A proline in a helical patch of the target, a DUF1330 domain-containing protein from Hyphomicrobiales, sits where the two chains of an antibody Fv meet. Around it lies a mix of charged and nonpolar side chains. Every structure and outcome here is a computational prediction, assessed at the interface rather than measured.

Target: MPKAYWVVTYRSVTNPAAWEAYAKLAKPAIAEAGGRFLALTQPAKVYESGMNQRVVLVEFDNLEKAIACHDTPGYAAALKALGTGNVERDLRIVEGAA

Starting Fv: VH: QVQLQQSGPELVRPGASVKMSCKASGYNFKYGPIHWVKQRPGQALEWIGMIFPRSGEETLNQKFRGKATLNVDKSSNTAYMQLSSLTSEDSAVYYCARLGKGAFYWGQGTTLTVSS VL: DIQMTQSPASLSASVGETVTITCRASENLYLALTWYQQKQGKSPQLLVYNADDLEEGVPSRFSGSGSGTQFSLKINSLQPEDFGGYFCQHATLKSVTFGGGTKLEVK

Modelled complex:
């Protein structure tokens, strides 16, 4: 089965403390679900409509694991810590090319 | 609305095997694992294991290795559990469940009675 | 494996009383603790997730609290329909653990 990915691009982080609280819970929850961080960084370069904001790329063994991670109690707790209105981001879960 | 519809009650003899089903409807459960849980009368719930529908990857509680086998029919959105070498200790209600929004959605349960 | 200790195992109370059920974990669960109600002969029903988030449709007399290794479910002003079973749960993609359960009976 193809690998799968969380592709997370931030537009803004208006409350960095909330994000840090989220990350403290999210990183272990993602790891427990079998996620491997391939990127967790600012872009080295931006082109076109790209934003100079954090990008997160997480690899999973398959699409089922990637989707299930989001629905775990551990990740739900991380989202509770993040709250609402504290960041603007896109989180997309995609299946890799065969 | 997502629903998990379990198969009906089973009455079996010791030493036999039984296969029970859990059909998802309302939504496709193809992306989340299906869990199985045992509850003897008046006793606590015990997790049996889970299976991922697309890959067929099974994770069992060590206590249930050799007792339970989990399977999925993807075309019918149905999960199956087989229990082997039945004894009176296997008499229980068996639930299937899926994980959603950080919590379980439960089926209605299947009652298994193992009797001579 | 995570061990979950739920207390009390049984509890007698009258309509209108307030009761508290506790769940203790052998390791840090952060906020990932869920509470269910289970009526006799029925499947479990979700009450609280994320330790203190009330599921939609659950009466506000139910509340959860705690984090880490200590969690509580509180039921204010018991109603006749509240008598039955209650249990806590911690679930991951590797294992699921349940508390031993609490039977709440009318006095």
């Amino acid at each position: 089965m193809p690998k799968a990915y969380w592709v997370v691009t931030y537009r803004s982080v208006t409350n960095p403390a909330a994000w840090e609280a989220y990350a403290k819970l999210a990183k272990p929850a993602i790891a427990e679900a079998g996620g491997r961080f391939l990127a967790l960084t600012q872009p080295a370069k931006v082109y076109e409509s790209g934003m100079n904001q954090r990008v997160v790329l997480v690899e999973f063994d398959n699409l089922e694991k990637a989707i299930a991670c989001h629905d775990t109690p551990g990740y739900a707790a991380a989202l509770k810590a993040l709250g609402t209105g504290n960041v603007e981001r896109d989180l997309r879960i995609v299946e890799g090319a065969a | 609305q997502v629903q998990l519809q379990q198969s009906g009650p089973e009455l079996v003899r010791p030493g036999a095997s039984v296969k029970m089903s859990c059909k998802a409807s309302g939504y496709n459960f193809k992306y989340g694992p299906i869990h199985w849980v045992k509850q003897r009368p008046g006793q606590a719930l015990e997790w049996i294991g889970m299976i991922f529908p697309r890959s067929g990857e099974e994770t069992l509680n060590q206590k249930f290795r050799g007792k339970a086998t989990l399977n999925v029919d993807k075309s019918s959105n149905t999960a199956y559990m087989q229990l082997s070498s039945l004894t009176s200790e296997d008499s229980a209600v068996y639930y299937c469940a899926r994980l959603g929004k950080g919590a379980f959605y439960w089926g209605q349960g299947t009652t298994l009675t193992v009797s001579s | 494996d995570i061990q979950m200790t739920q207390s009390p195992a049984s509890l007698s109370a009258s309509v209108g009383e307030t009761v508290t059920i506790t769940c203790r974990a052998s390791e840090n669960l952060y906020l990932a603790l869920t509470w269910y109600q289970q009526k006799q002969g029925k499947s479990p029903q979700l009450l609280v997730y994320n330790a203190d988030d009330l599921e939609e449709g659950v009466p506000s007399r139910f509340s959860g609290s705690g984090s880490g290794t200590q969690f509580s479910l509180k039921i204010n002003s018991l109603q006749p329909e509240d008598f039955g079973g209650y249990f806590c749960q911690h679930a991951t993609l590797k294992s699921v653990t349940f508390g031993g359960g609490t039977k709440l009976e009318v006095k």

Numbering runs sequentially along each chain. Antibody residues are marked VH or VL, and unmarked ones, such as that proline, P73, belong to the target. Each variant is built on and compared with the incumbent, the best design so far.

## Two small VH residues

What does VH S55->V/VH G102->I do? The serine touches M1 and hydrogen-bonds to E64, while the glycine makes a backbone-to-backbone hydrogen bond with D71.

Result: predicted affinity falls. The valine keeps only the backbone bond to E64, and the isoleucine loses the bond to D71. Either missing bond could explain the loss.

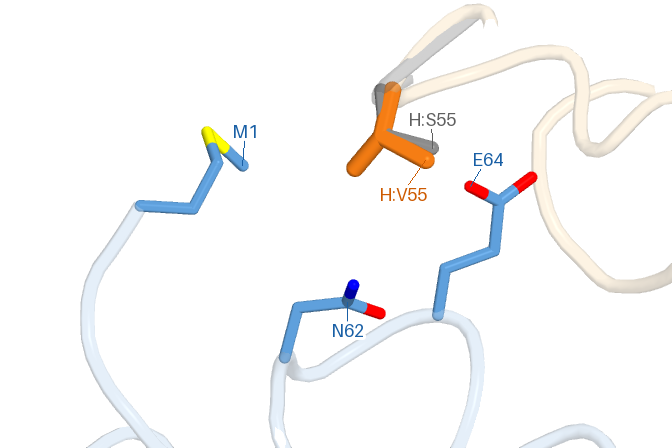
VH S55->V beside M1, N62 and E64, with the old side chain gray, the new one orange and target residues blue. These views use one predicted model apiece and draw its polar contacts as dashes; the text counts only contacts that most of the models share.

## A charge reversal and an isomer

How does VH K101->D/VL L31->I fare? The lysine grazes D71, and the leucine rests against A77 and K80.

Result: a predicted gain, making this the incumbent. The isoleucine keeps both contacts, and VL N50 adds a backbone hydrogen bond to K80. The aspartate puts like charges together at D71, so better seating around K80 seems the likelier cause, though neither replacement is tested alone.

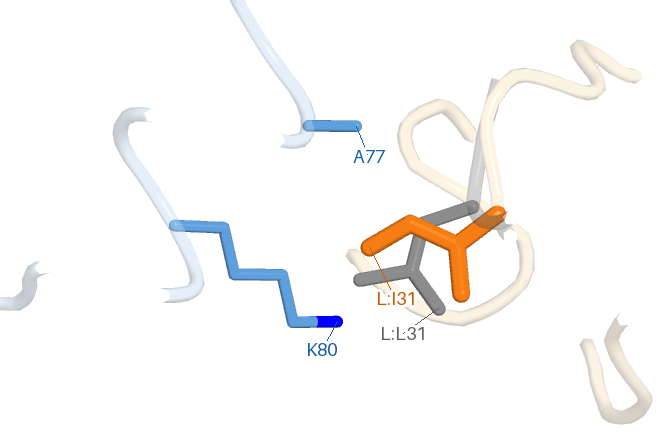
VL L31->I with A77 and K80.

## Two tyrosines and a glutamate

What about VH Y31->F/VL Y30->K/VL E55->A? The VH tyrosine lies against L63 and I67, the VL tyrosine against L25, and the glutamate has no lasting contact.

Result: predicted binding is essentially unchanged. Phenylalanine and lysine take over the tyrosines' contacts, suggesting that neither hydroxyl is essential.

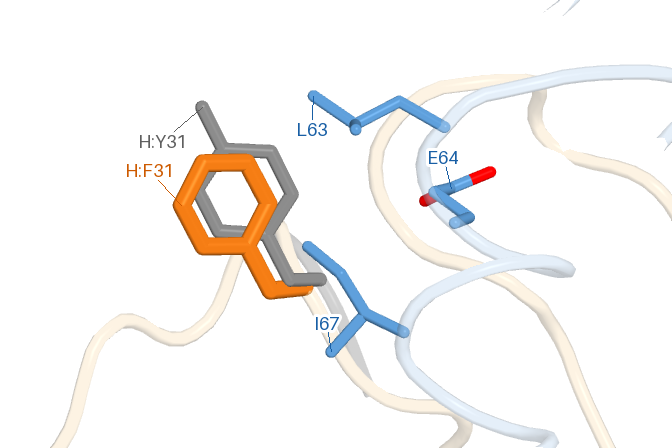
VH Y31->F with L63, E64 and I67.

## Polar side chains in VH

What happens with VH Y31->R/VH G102->N? The tyrosine covers L63 and I67, and the glycine bonds to the D71 backbone.

Result: the modelled interaction gets much weaker. The arginine forms a salt bridge with D71 but leaves L63, and the asparagine makes no stable contact. Both variants that replace this glycine lose its bond and fare worse, hinting that a side chain fits poorly there.

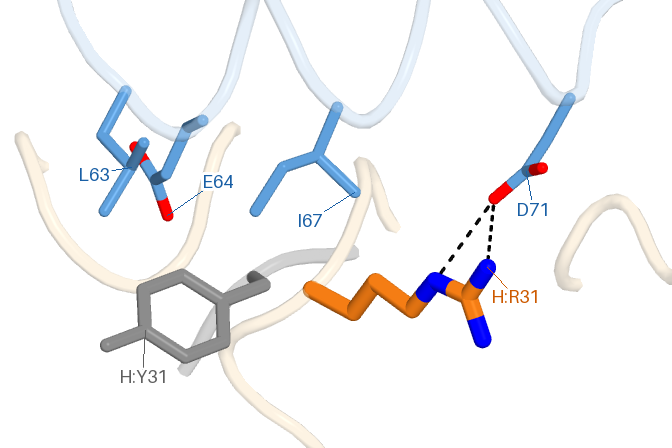
VH Y31->R with L63, E64, I67 and D71.

## Bulk in CDR-H1

Does VH Y31->W/VH P33->L make a difference? The tyrosine contacts L63 and I67, while the proline only brushes A68.

Result: no real predicted change. Tryptophan adds contact with E64, but the leucine gets no firmer hold on A68, and VH L99 slips off P73. Gains and losses may cancel.

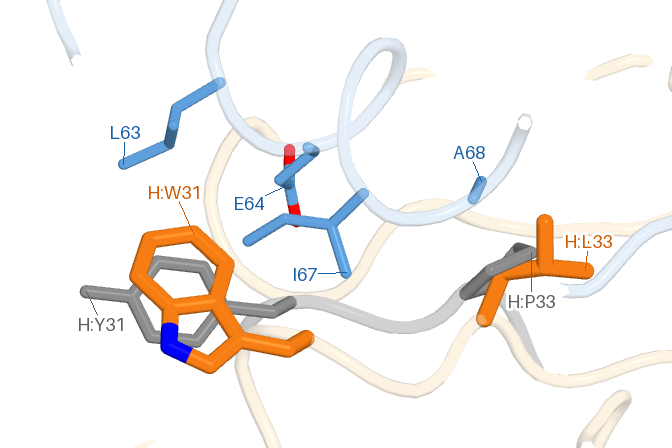
VH Y31->W/VH P33->L with L63, E64, I67 and A68.

## A leucine and an arginine

Where does VH Y31->L/VH G100->R lead? It replaces the ring on L63 and I67 and a glycine at the fringe of D71.

Result: predicted affinity holds steady. The leucine only skims L63 and E64, and the arginine scarcely reaches D71. Close packing at VH 31 appears dispensable.

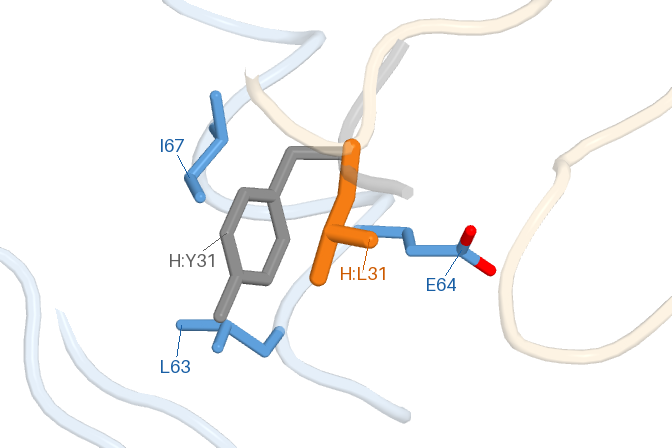
VH Y31->L with L63, E64 and I67.

## Two prolines and an isoleucine

What comes of VH P33->L/VH P53->H/VL I31->W? The prolines lightly touch A68 and E64, respectively, and the isoleucine sits on A77 and K80.

Result: the modelled interaction stays about level. The histidine gains a backbone hydrogen bond to E64, and the tryptophan trades A77 for L25. VL N50 loses its bond to K80, perhaps offsetting the additions.

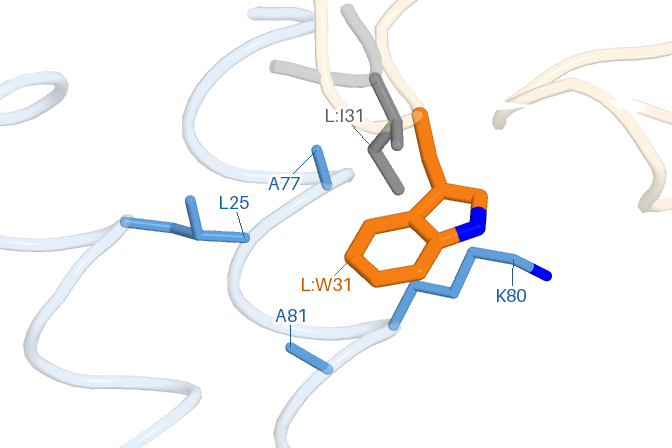
VL I31->W with L25, A77, K80 and A81.

## Changes in three loops

How does VH Y31->M/VH R54->N/VL A32->S compare? The tyrosine meets L63 and I67, and the alanine meets P73. The arginine lies along M1 and E64 and forms a salt bridge with E95.

Result: this set is predicted to diminish binding. Methionine leaves the nonpolar patch, and asparagine retains only a backbone bond to E64. Serine adds a hydrogen bond to the P73 backbone. Reduced packing may be responsible, but no single replacement can be blamed.

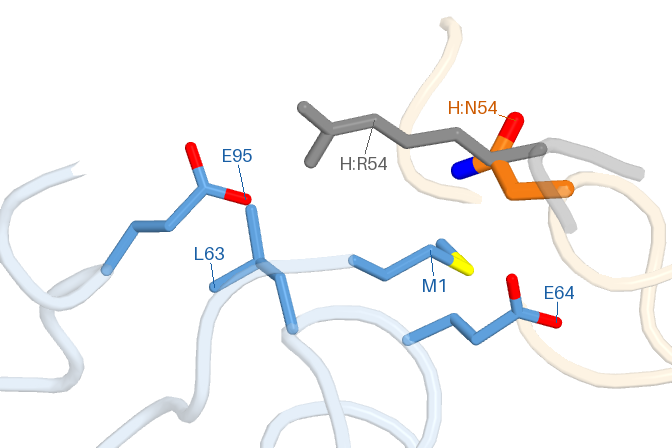
VH R54->N with M1, L63, E64 and E95.

## The alanine beside the proline

What does VL A32->V do alone? The alanine's methyl group rests on P73.

Result: predicted affinity rises, and the variant becomes the incumbent. Valine reaches both P73 and G74, while VL N50 gains a hydrogen bond to the A76 backbone. Glycine has no side chain, so it probably leaves room that the small branched valine can fill.

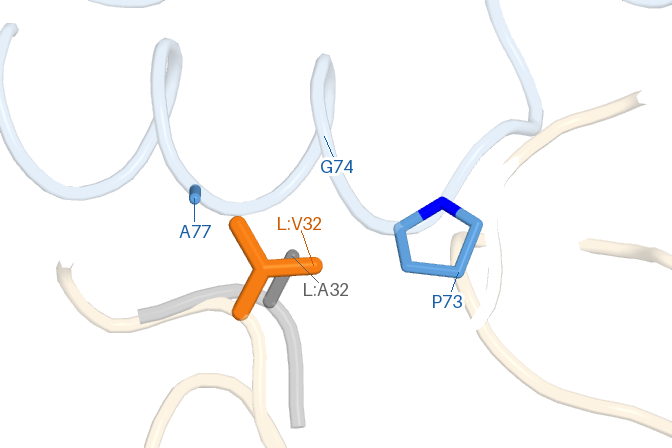
VL A32->V with P73, G74 and A77.

## The acids facing two lysines

What is the effect of VH P53->W/VH E57->R/VL D52->N? The proline grazes E64, the glutamate forms a salt bridge with K65, and the aspartate forms another with K80.

Result: a large predicted loss. Tryptophan adds no firm contact, arginine finds no partner, and asparagine offers K80 only a hydrogen bond. Removing two salt bridges, and placing a positive charge near K65, plausibly accounts for it.

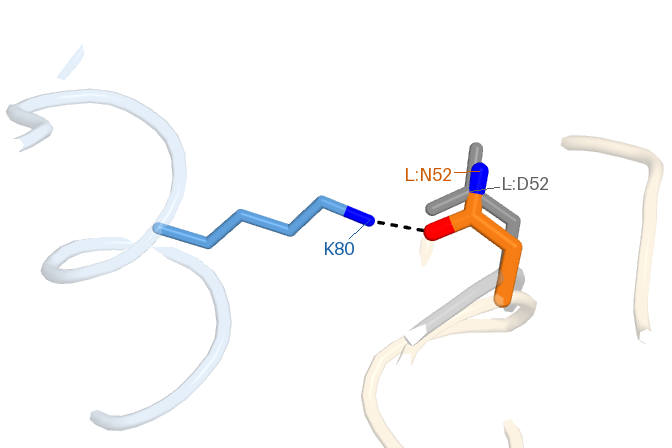
VL D52->N with K80.

## Tryptophan on its own

How does VL I31->W behave as a single replacement, now beside VL V32? The isoleucine contacts A77 and K80.

Result: the modelled interaction gets weaker. The ring touches L25, A77, K80 and A81 and hydrogen-bonds to the A77 backbone. Yet, as in the earlier variant with this tryptophan, VL N50 loses its bond to K80 and VL D53 its packing there. The bulk seems to disturb its neighbours, a cost that the earlier variant's other differences may have masked.

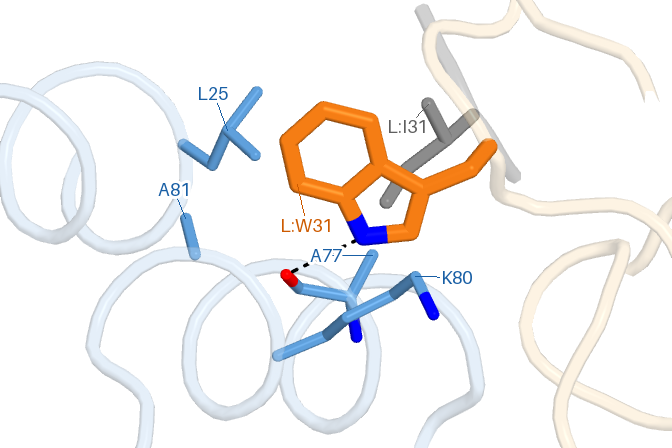
VL I31->W with L25, A77, K80 and A81.

## Three aromatic rings

What follows from VH E57->Y/VL A91->F/VL L93->W? The glutamate pairs with K65, and the alanine just reaches P73. The leucine contacts A33, A68 and T72 and makes a backbone bond to E32.

Result: predicted affinity falls sharply. Both VL rings pack against the target, but the K65 salt bridge disappears, as do the hydrogen bonds from VL 92 and VL 93 to E32. The added bulk apparently cannot repay those polar losses.

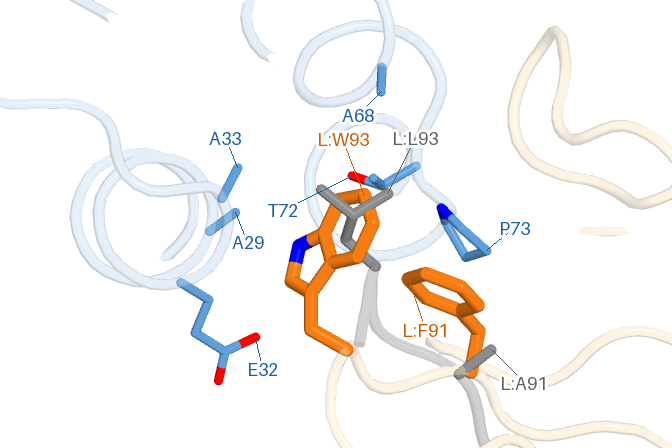
VL L93->W/VL A91->F with A29, E32, A33, A68, T72 and P73.

## One base for another

Does VH R54->K matter? The arginine packs along M1 and E64, bonds to E64 through the backbone, and pairs with E95.

Result: no appreciable predicted difference. Lysine keeps everything but the E95 salt bridge. That bridge therefore looks optional, and the packing that asparagine gave up earlier may count for more.

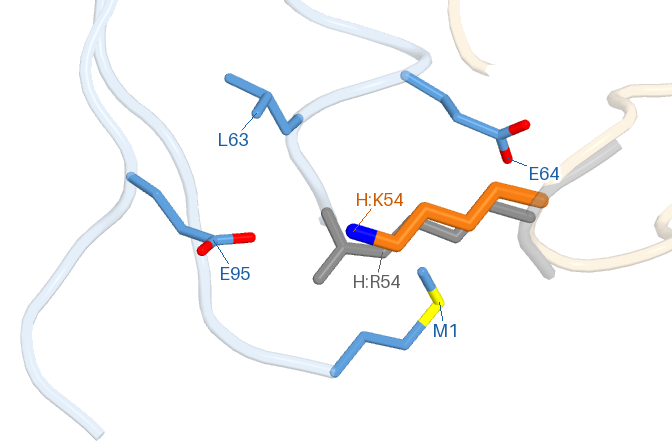
VH R54->K with M1, L63, E64 and E95.

## Around two target acids

What does VH A103->V/VL L29->I/VL T92->K bring? The alanine skims D71, the leucine has no regular target contact, and the threonine touches and hydrogen-bonds to E32.

Result: the trio is predicted to boost binding and becomes the incumbent. Lysine lies against E32 without a salt bridge, valine and isoleucine add no direct contact, and VH D101 gains a backbone bond to D71. Charge complementarity or subtle loop shifts could help, but the contacts do not settle it.

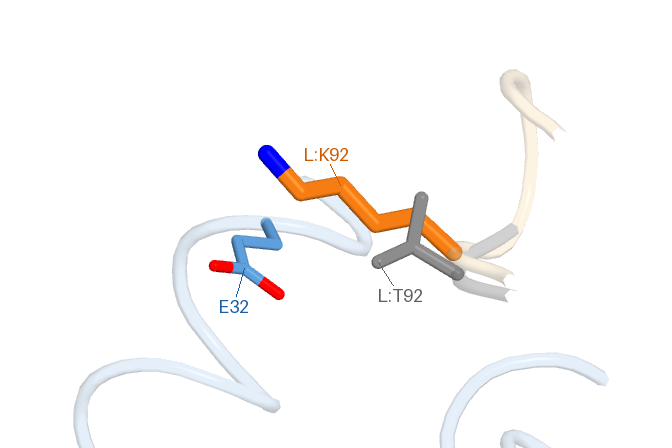
VL T92->K with E32.

## An arginine and a proline

How does VH F52->R/VL A91->P turn out? The phenylalanine spans E64 and K65, and the alanine sits at the edge of P73.

Result: predicted binding drops steeply. Arginine touches only the like-charged K65. The new proline contacts P73, but VL V32 loses G74 and VH D101 its bond to D71. Repulsion, a distorted loop or both may be at work.

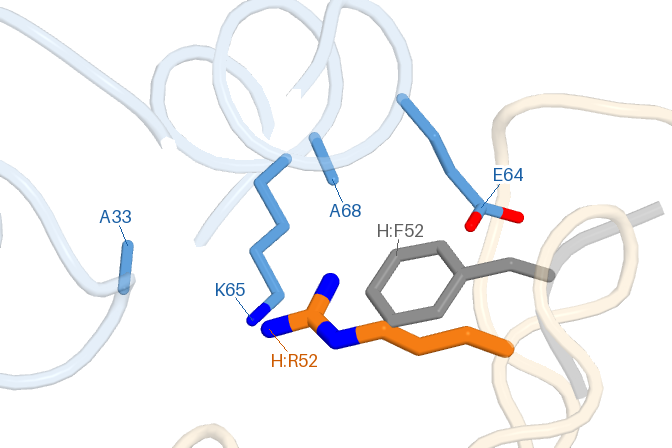
VH F52->R with A33, E64, K65 and A68.

## What this target wants

The best design carries VH K101->D/VH A103->V/VL L29->I/VL L31->I/VL A32->V/VL T92->K. Its interface is modelled with confidence, and its predicted binding is far stronger than that of the starting Fv.

Final Fv: VH: QVQLQQSGPELVRPGASVKMSCKASGYNFKYGPIHWVKQRPGQALEWIGMIFPRSGEETLNQKFRGKATLNVDKSSNTAYMQLSSLTSEDSAVYYCARLGDGVFYWGQGTTLTVSS VL: DIQMTQSPASLSASVGETVTITCRASENIYIVLTWYQQKQGKSPQLLVYNADDLEEGVPSRFSGSGSGTQFSLKINSLQPEDFGGYFCQHAKLKSVTFGGGTKLEVK

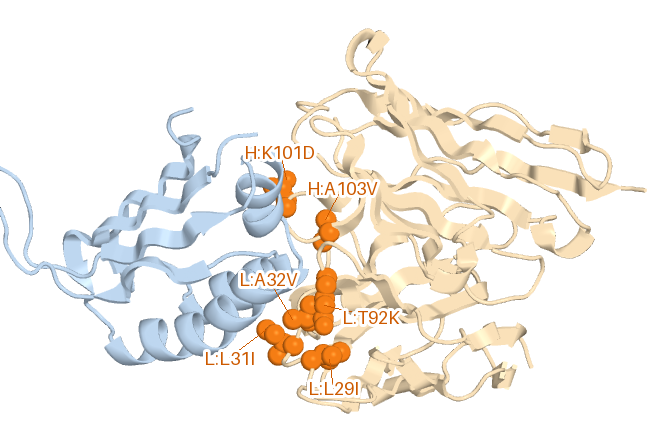
The final complex, with the target pale blue, the binder pale orange and side chains that differ from the start as orange spheres.

The predictions favor compact nonpolar side chains on the helix carrying P73: valine at VL 32, the one gain traced to a single replacement, and isoleucine rather than tryptophan at VL 31. They also favor acids facing the target's lysines, with VH E57 at K65 and VL D52 and VL D53 at K80. Near E64, the preferred set is VH F52, VH S55 and a long basic residue at VH 54. VH G102 bonds to the D71 backbone, and VL K92 and VL L93 cover the area from E32 to T72. VH 31 tolerates several hydrophobic side chains.

The changes to avoid, mostly inferred from combined replacements, are a side chain at VH 102, larger residues at VL 91, positive charge near K65, and bulk that adds contacts at the expense of existing salt bridges and hydrogen bonds.